# Substitutions in an antibody Fv against a Glaciecola Rho-binding antiterminator

A loop tyrosine stood out in the site on this target, the Rho-binding antiterminator from an unclassified Glaciecola. It met both CDR-H1 and CDR-H2 of the starting antibody Fv, while neighbouring helix and strand residues offered a mixture of charged, polar and nonpolar side chains. All structures and outcomes here were computed, and none was confirmed by experiment.

Target sequence: MITCKAHDYLEIACMYRLRVRLYMLNGDLIEGLALDTTRTVDNQEAILLERDHDPIKIALIGIESMESITHNSYFSKVDISRV

Starting design: VH: QVQLQQPGTDLVKPGASVKLSCKASGYTFTNAPVHWVKQRPGQGLEWIGNIIPFINLVNQNEKFKNKATLTVDKSSSTAYMHLSSLTSEDSAVYYCAIVDDDNSYWGQGTTLTVSS VL: DIVMTQSQKFMSTSVGDRVSVTCKASQNVNKHVAWYQQKPGQSPKALIYSASNRFSGVPDRFTGSGSGTDFTLTISDVQSEDLTEYFCEQHSVFPYTFGGGTKLEIK

Modelled complex:
């Protein structure tokens, strides 16, 4: 389940083009430039990241937490999915 | 020049409520979070929470969820912290602060005294 | 909550010395640590963000270092105005938490 607060931070990351590190529920780490909030082809809420000039959609339900690599005043690390 | 203006003192009775203010001047009230910090005499600093003015997004220390309510009035560039059900444990200096890029602005603090 | 521990409450030093104030986090906070200075009767002044970056206007004699759980604020060529209190703070995860403080005193 994705909280309203988590959605707000995802929007902040995209609005300010923050580089983020996503801690995935499966243990993977995914880093990239936050571009937009979007949906996958199967209609799951997602964030669009740019990785090495190659955008990728990451479903929000798969993300445990998001950490900002880019220094900013809003957050350092926030939870995305309740486990 | 950026300044955060806080009243110097406030004296209240136990069980009452108080609304502390933090007025920004020389600073366009932006998306930058406004933080509130408590310091009891001779003690360290305790983060109460923050609020992002543009979207009213509040992050609050769970310890204070039934004590403090954070709000902003963007038209007056003023942040507020409402403290309820006051006890002697709430007697402290309360700071507001804004961190924006590589700058940090702190109010001078409001000394709250809850007298029995 | 993440506990930030400053094991020394007081440290003695002299003007011109080099002194290091340490801070330990109870869990990994990466580089999300700030350092503050507070003089008696004044509000805190931010010195360091992201473990090692100076805030604007902070003299270069203040340097921060560390990552993970162990962090250090080093003051080279200590000045008389530096003989005051220093706090570390983590801003990795909410709630943000401060160390208990370290007071630098004249030897």
């Amino acid at each position: 389940m994705i909280t309203c607060k988590a959605h707000d931070y995802l929007e902040i990351a995209c609005m300010y083009r923050l580089r983020v590190r996503l801690y995935m529920l499966n243990g993977d780490l995914i880093e990239g430039l936050a571009l937009d909030t979007t949906r996958t082809v199967d209609n799951q809420e997602a964030i669009l990241l740019e990785r090495d000039h190659d955008p990728i959609k990451i479903a929000l339900i798969g993300i445990e937490s998001m950490e900002s690599i880019t220094h900013n005043s809003y957050f350092s690390k926030v939870d995305i999915s309740r486990v | 020049q950026v300044q955060l203006q806080q009243p110097g003192t406030d004296l209240v009775k136990p069980g009452a409520s108080v609304k502390l203010s933090c007025k920004a001047s020389g600073y366009t009230f932006t998306n930058a979070p406004v933080h509130w910090v408590k310091q009891r005499p001779g003690q360290g600093l305790e983060w109460i929470g923050n609020i992002i003015p543009f979207i009213n997004l509040v992050n609050q220390n769970e310890k204070f969820k039934n004590k403090a309510t954070l709000t902003v009035d963007k038209s007056s560039s003023t942040a507020y912290m409402h403290l309820s059900s006051l006890t002697s444990e709430d007697s402290a200096v309360y700071y507001c602060a804004i961190v924006d890029d590589d700058n940090s602005y702190w109010g001078q603090g409001t000394t709250l005294t809850v007298s029995s | 909550d993440i506990v930030m521990t400053q094991s020394q409450k007081f440290m003695s030093t002299s003007v011109g010395d080099r002194v290091s104030v340490t801070c330990k986090a109870s869990q990994n906070v990466n580089k999300h640590v700030a350092w503050y200075q507070q003089k008696p009767g004044q509000s805190p002044k931010a010195l360091i963000y992201s473990a090692s970056n100076r805030f604007s206007g902070v003299p270069d004699r203040f340097t921060g270092s560390g990552s993970g759980t162990d962090f250090t604020l080093t003051i080279s060529d200590v000045q008389s105005e530096d003989l005051t209190e220093y706090f570390c703070e983590q801003h990795s995860v909410f709630p943000y938490t401060f160390g208990g403080g370290t007071k630098l005193e004249i030897k």

The prefixes H: and L: mark the antibody's heavy and light chains, each numbered sequentially, and unprefixed residues belong to the target. Each trial was compared with the parent, meaning the best design up to that point.

## Trial 1: L:phenylalanine 94 to isoleucine

Changing L:phenylalanine 94 to isoleucine was predicted to weaken binding. In the parent, this CDR-L3 ring rested against helical Tyr9. The variant could not be placed reliably on the target, but a smaller, branched side chain may have been a poor replacement for a flat aromatic surface.

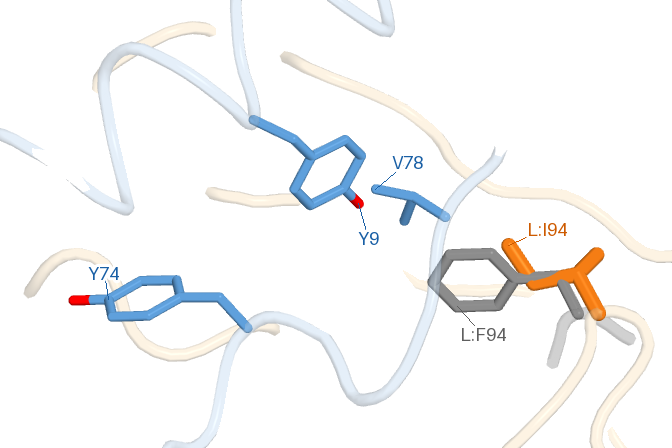
L:phenylalanine 94 to isoleucine, overlaid on the parent's pose near Tyr9, Tyr74 and Val78, with the old side chain gray, the new one orange and target residues blue. Throughout, dashed lines are the polar contacts of just the one model drawn; the text follows the consensus of the predictions, so the two can differ.

## Trial 2: L:histidine 91 to tyrosine

With L:histidine 91 changed to tyrosine, predicted affinity was lower. This CDR-L3 residue had made a backbone hydrogen bond to Ser76, which a tyrosine could in principle also make. The variant's placement was uncertain, and the contacts did not explain the loss.

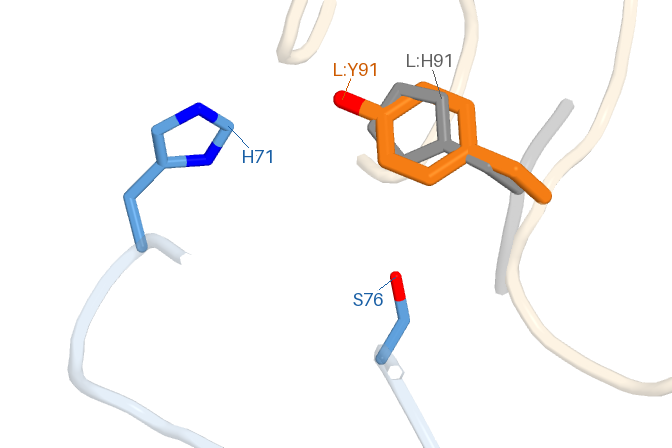
L:histidine 91 to tyrosine, shown with His71 and Ser76.

## Trial 3: H:isoleucine 52 to tryptophan and H:leucine 57 to methionine

The variant combining H:isoleucine 52 to tryptophan with H:leucine 57 to methionine scored below the parent. Within CDR-H2, H:Ile52 had lain against the loop tyrosine, Tyr74, and H:Leu57 against Lys5, Asp8 and Tyr9. No dependable model of the new complex emerged. Tryptophan's bulk or methionine's different shape could have disturbed the fit.

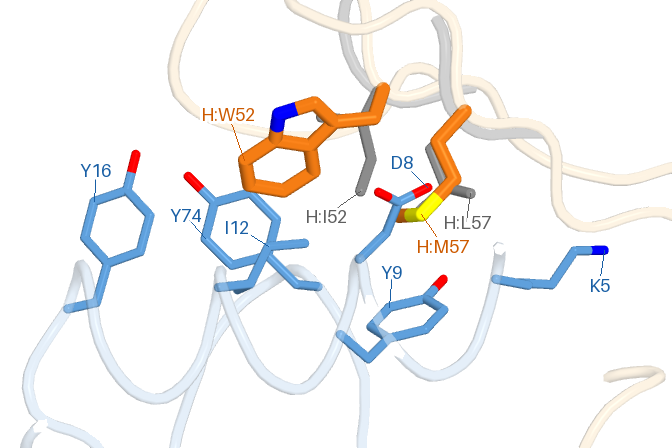
H:isoleucine 52 to tryptophan and H:leucine 57 to methionine, overlaid on the parent's pose with Lys5, Asp8, Tyr9, Ile12, Tyr16 and Tyr74.

## Trial 4: H:asparagine 31 to serine and L:tyrosine 96 to phenylalanine

Together, H:asparagine 31 to serine and L:tyrosine 96 to phenylalanine were expected to reduce affinity. H:Asn31 in CDR-H1 had hydrogen-bonded to Tyr16 and lain against both Tyr16 and Tyr74, whereas L:Tyr96 in CDR-L3 only grazed Tyr74, Phe75 and Ser76. Serine's shorter reach or the missing tyrosine hydroxyl might have mattered, though the new complex was too uncertain to tell.

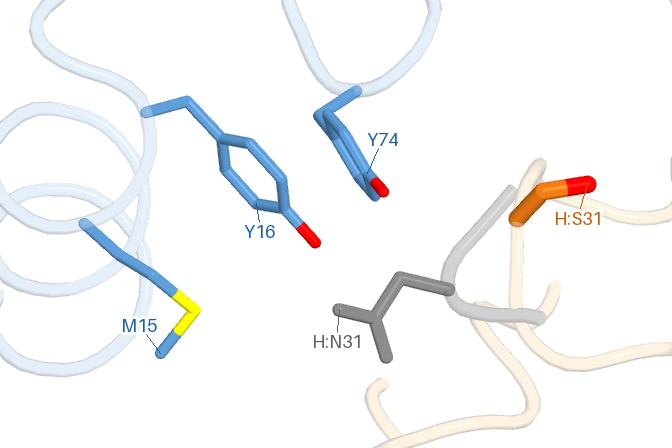
H:asparagine 31 to serine, shown with Met15, Tyr16 and Tyr74.

## Trial 5: H:leucine 57 to serine and L:serine 92 to glycine

A design carrying H:leucine 57 to serine and L:serine 92 to glycine was predicted to bind more weakly. Its position on the target was unresolved. Serine would offer little of the surface that leucine had presented to Lys5, Asp8 and Tyr9. Glycine might also have loosened CDR-L3 where L:Ser92 formed a main-chain hydrogen bond with the backbone of Lys77.

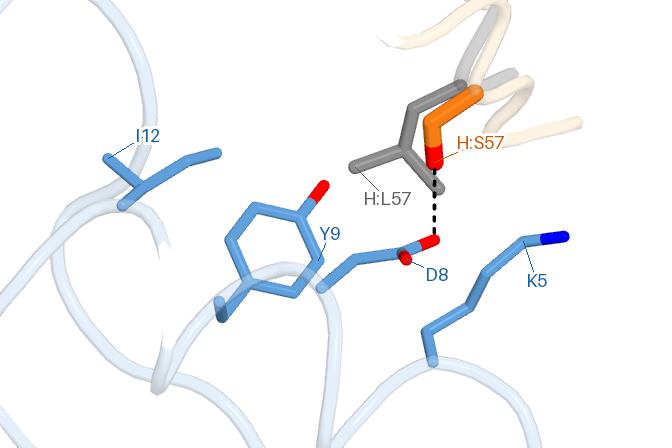
H:leucine 57 to serine, shown with Lys5, Asp8, Tyr9 and Ile12.

## Trial 6: L:histidine 32 to asparagine and L:tyrosine 49 to glutamate

Pairing L:histidine 32 to asparagine with L:tyrosine 49 to glutamate left predicted affinity about the same. In CDR-L1, asparagine kept the histidine's hydrogen bond to Ser76, but lost its close fit against that residue and its bond to Glu67. The framework glutamate still lay against His71 and added a hydrogen bond to it, while H:Asp101 lost its backbone bond to that histidine. Gains and losses may have cancelled, and the parent was retained.

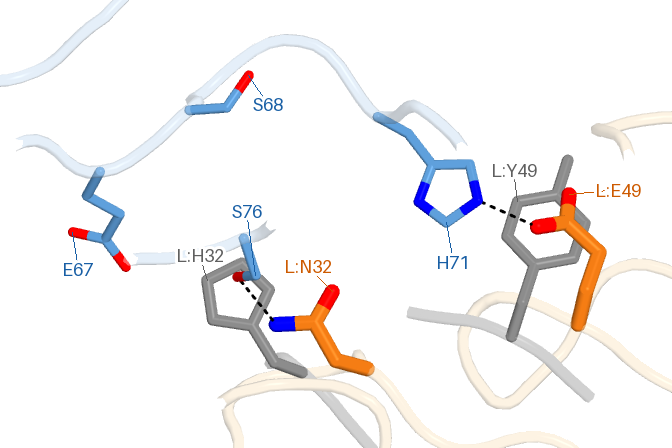
L:histidine 32 to asparagine and L:tyrosine 49 to glutamate, shown with Glu67, Ser68, His71 and Ser76.

## Trial 7: H:isoleucine 52 to phenylalanine and L:serine 50 to arginine

Predicted affinity fell when H:isoleucine 52 to phenylalanine was combined with L:serine 50 to arginine. The isoleucine had contacted Tyr74, and the CDR-L2 serine had hydrogen-bonded to His71. Both replacements were larger, so crowding was plausible, but without a trustworthy model neither could be singled out.

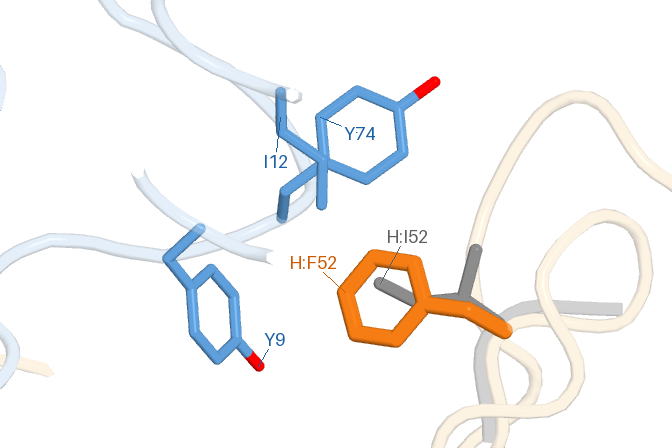
H:isoleucine 52 to phenylalanine, overlaid on the parent's pose with Tyr9, Ile12 and Tyr74.

## Trial 8: H:isoleucine 55 to lysine

Changing H:isoleucine 55 to lysine was predicted to strengthen binding. The CDR-H2 isoleucine had only brushed Ile12. Lysine lay along Asp8 and formed salt bridges with Asp8 and Glu11, and neighbouring H:Phe54 settled against Ile12. A long, positively charged side chain probably suited these acids, which sat about a helical turn apart. This variant became the parent.

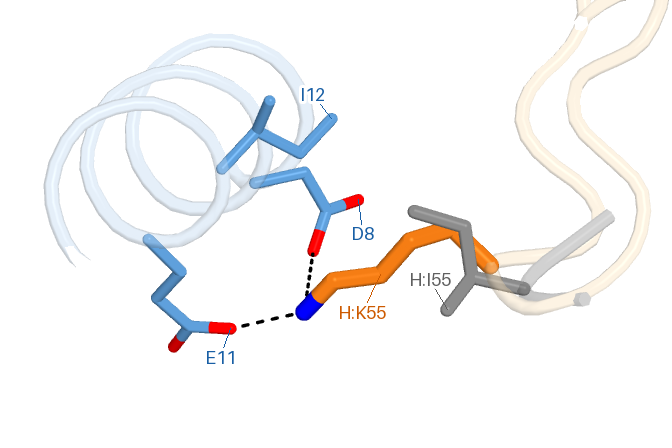
H:isoleucine 55 to lysine, shown with Asp8, Glu11 and Ile12.

## Trial 9: H:valine 58 to lysine and H:aspartate 101 to asparagine

The combination of H:valine 58 to lysine and H:aspartate 101 to asparagine scored above the parent. Both positions kept their backbone hydrogen bonds, H:Lys58 in CDR-H2 to Lys5 and H:Asn101 in CDR-H3 to His71. H:Lys55 took over the contact with Ile12 from H:Phe54. These small shifts did not explain the gain, although the more positive net charge may have helped near an acidic surface. Both substitutions were carried forward.

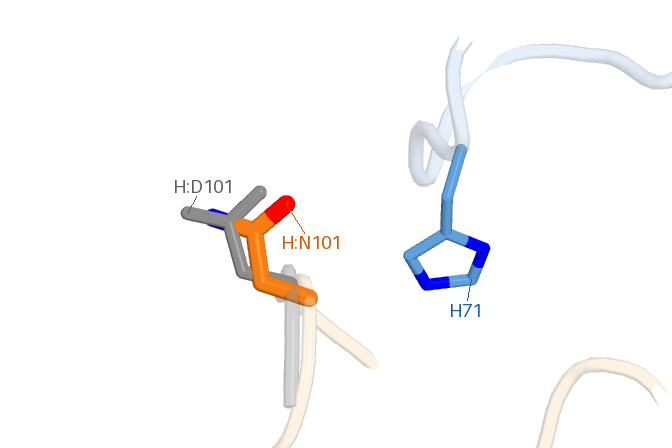
H:aspartate 101 to asparagine, shown with His71.

## Trial 10: H:leucine 57 to phenylalanine and L:valine 93 to leucine

With H:leucine 57 to phenylalanine and L:valine 93 to leucine, the design was predicted to bind far more weakly. H:Leu57 had still been nestled against Lys5, Asp8 and Tyr9, while L:Val93 in CDR-L3 only skimmed Lys77. The variant had no reliable placement. Methionine, serine and phenylalanine at H:57 had all accompanied losses, suggesting that leucine's shape mattered, though each came with a second substitution.

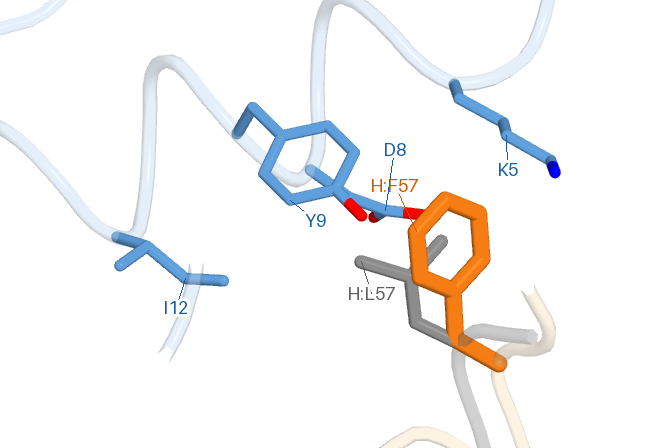
H:leucine 57 to phenylalanine, shown with Lys5, Asp8, Tyr9 and Ile12.

## Trial 11: H:asparagine 59 to glutamine and L:histidine 91 to tyrosine

Introducing H:asparagine 59 to glutamine alongside L:histidine 91 to tyrosine was expected to enhance affinity. The longer CDR-H2 amide preserved the hydrogen bond to Tyr9, and L:Tyr91 preserved the backbone bond to Ser76, so the contacts offered no clear reason. The same tyrosine alone had scored below the starting design in trial 2. Its effect may have depended on the glutamine or the intervening changes, or the glutamine may have outweighed it. Both substitutions entered the parent.

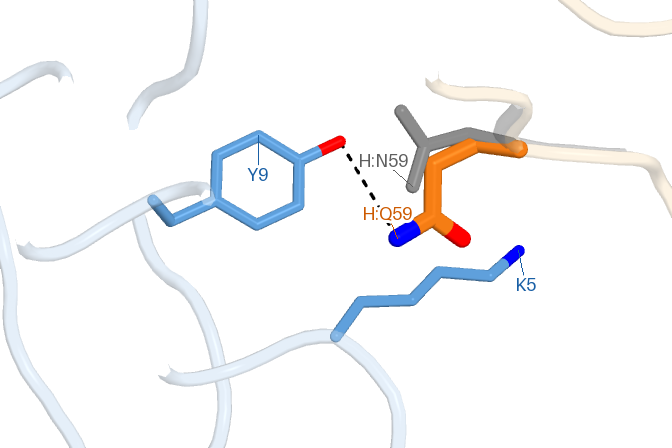
H:asparagine 59 to glutamine, shown with Lys5 and Tyr9.

## Trial 12: H:alanine 32 to proline

The substitution of H:alanine 32 to proline scored about level with the parent. Either residue made only glancing contact with Ser73 and Tyr74. CDR-H1 apparently tolerated the stiffer backbone without benefiting, and the alanine stayed.

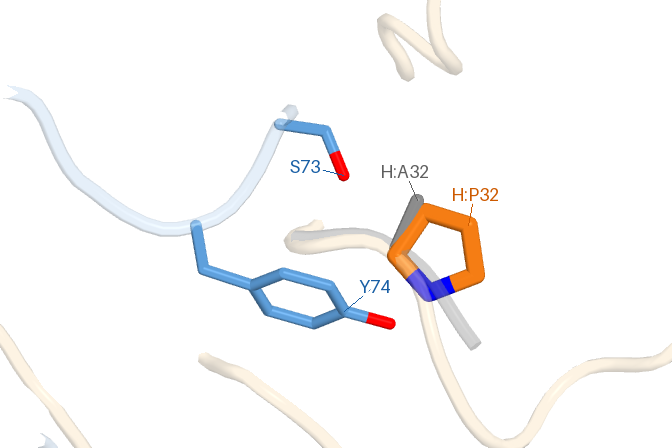
H:alanine 32 to proline, shown with Ser73 and Tyr74.

## Trial 13: L:phenylalanine 94 to leucine and L:tyrosine 96 to phenylalanine

Predicted affinity was much lower after L:phenylalanine 94 to leucine and L:tyrosine 96 to phenylalanine. In this parent, L:Phe94 lightly touched Tyr9 and Val78, and L:Tyr96 lightly touched Phe75 and Ser76. Such slight contacts did not account for the drop, and the variant's arrangement was uncertain. Given trials 1 and 4, these aromatics may have supported the shape of CDR-L3 or the pairing of the chains.

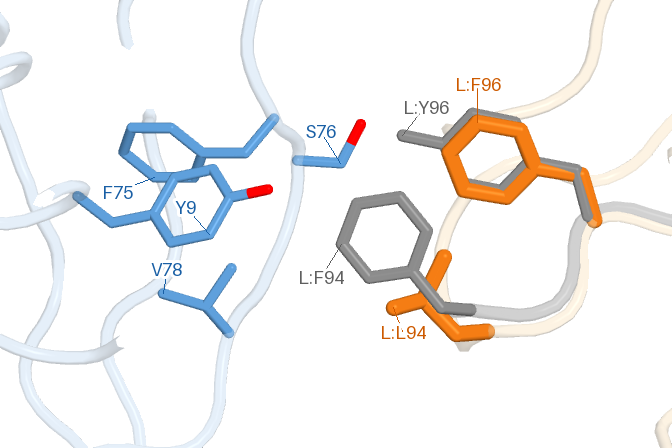
L:phenylalanine 94 to leucine and L:tyrosine 96 to phenylalanine, overlaid on the parent's pose with Tyr9, Phe75, Ser76 and Val78.

## Trial 14: L:histidine 32 to threonine

Changing L:histidine 32 to threonine was expected to reduce affinity. Histidine had hydrogen-bonded to Glu67 and Ser76, whereas threonine merely grazed Ser76, and H:Asn101 also lost its backbone bond to His71. Threonine was probably too short to make the Ser76 bond that asparagine had retained in trial 6.

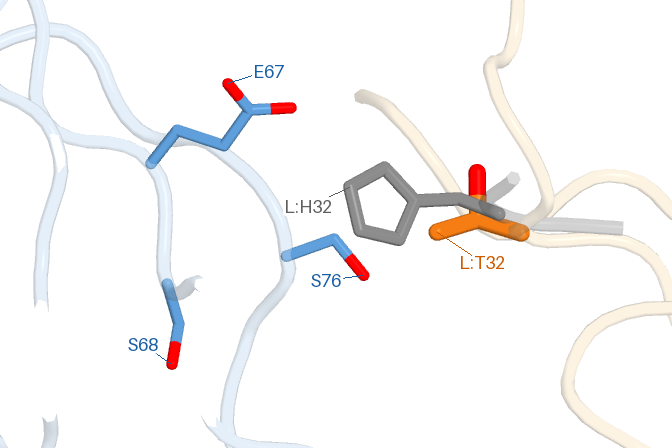
L:histidine 32 to threonine, shown with Glu67, Ser68 and Ser76.

## Trial 15: L:asparagine 30 to arginine

The variant with L:asparagine 30 to arginine scored far below the parent. This CDR-L1 position exchanged a hydrogen bond to Glu67 for a salt bridge, and H:Asn31 regained a hydrogen bond to Tyr16. However, L:His32 lost its bond to Ser76. Accommodating the long arginine may have displaced that neighbour, although the contacts only partly explained so large a loss.

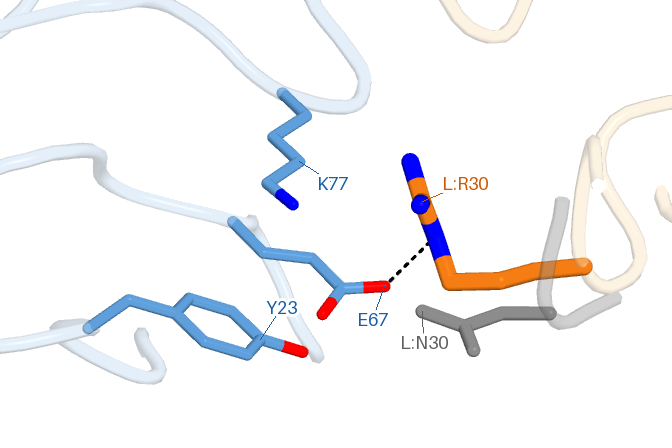
L:asparagine 30 to arginine, shown with Tyr23, Glu67 and Lys77.

## The overall best design

The best design came from trial 11 and carried H:Lys55, H:Lys58, H:Gln59, H:Asn101 and L:Tyr91. Its predicted affinity was far higher than that of the start, and its interface was modelled with moderate confidence.

Final design: VH: QVQLQQPGTDLVKPGASVKLSCKASGYTFTNAPVHWVKQRPGQGLEWIGNIIPFKNLKQQNEKFKNKATLTVDKSSSTAYMHLSSLTSEDSAVYYCAIVDNDNSYWGQGTTLTVSS VL: DIVMTQSQKFMSTSVGDRVSVTCKASQNVNKHVAWYQQKPGQSPKALIYSASNRFSGVPDRFTGSGSGTDFTLTISDVQSEDLTEYFCEQYSVFPYTFGGGTKLEIK

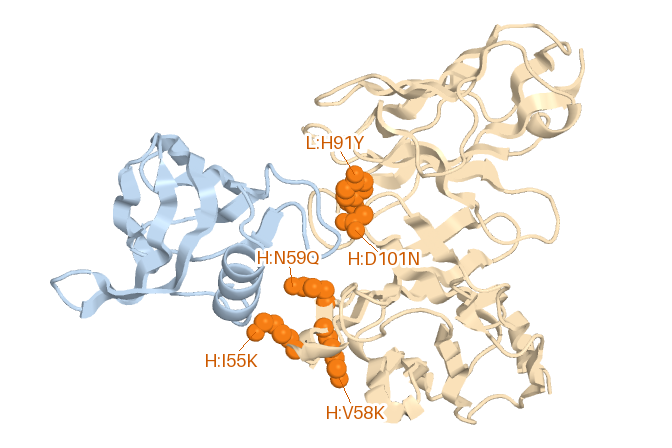
The whole final complex, with the target pale blue, the antibody pale orange and side chains that differ from the start as orange spheres.

## What this target wanted from a binder

Along the helix, the predictions favored a long, positive side chain at H:55 facing Asp8 and Glu11, the only gain traced to a single substitution. Around it, the best design had H:Phe54 against Met15, H:Leu57 against Lys5, Asp8 and Tyr9, and an amide at H:59 bonding to Tyr9. Compact, nonpolar H:Pro33 and H:Ile52 met Tyr74.

Elsewhere, the predictions favored modestly sized polar side chains, with L:Asn30 at Glu67 and L:His32 bridging Glu67 and Ser76. Backbone hydrogen bonds from H:31, H:58, H:101, L:91 and L:92 also carried the interface, so side-chain choices there were harder to read from contacts.

The clearest things to avoid were arginine at L:30, despite its salt bridge, threonine at L:32 and loss of the ring at L:94. Paired substitutions gave weaker grounds for avoiding aromatics at H:52, replacements for H:Leu57 and removal of the L:Tyr96 hydroxyl.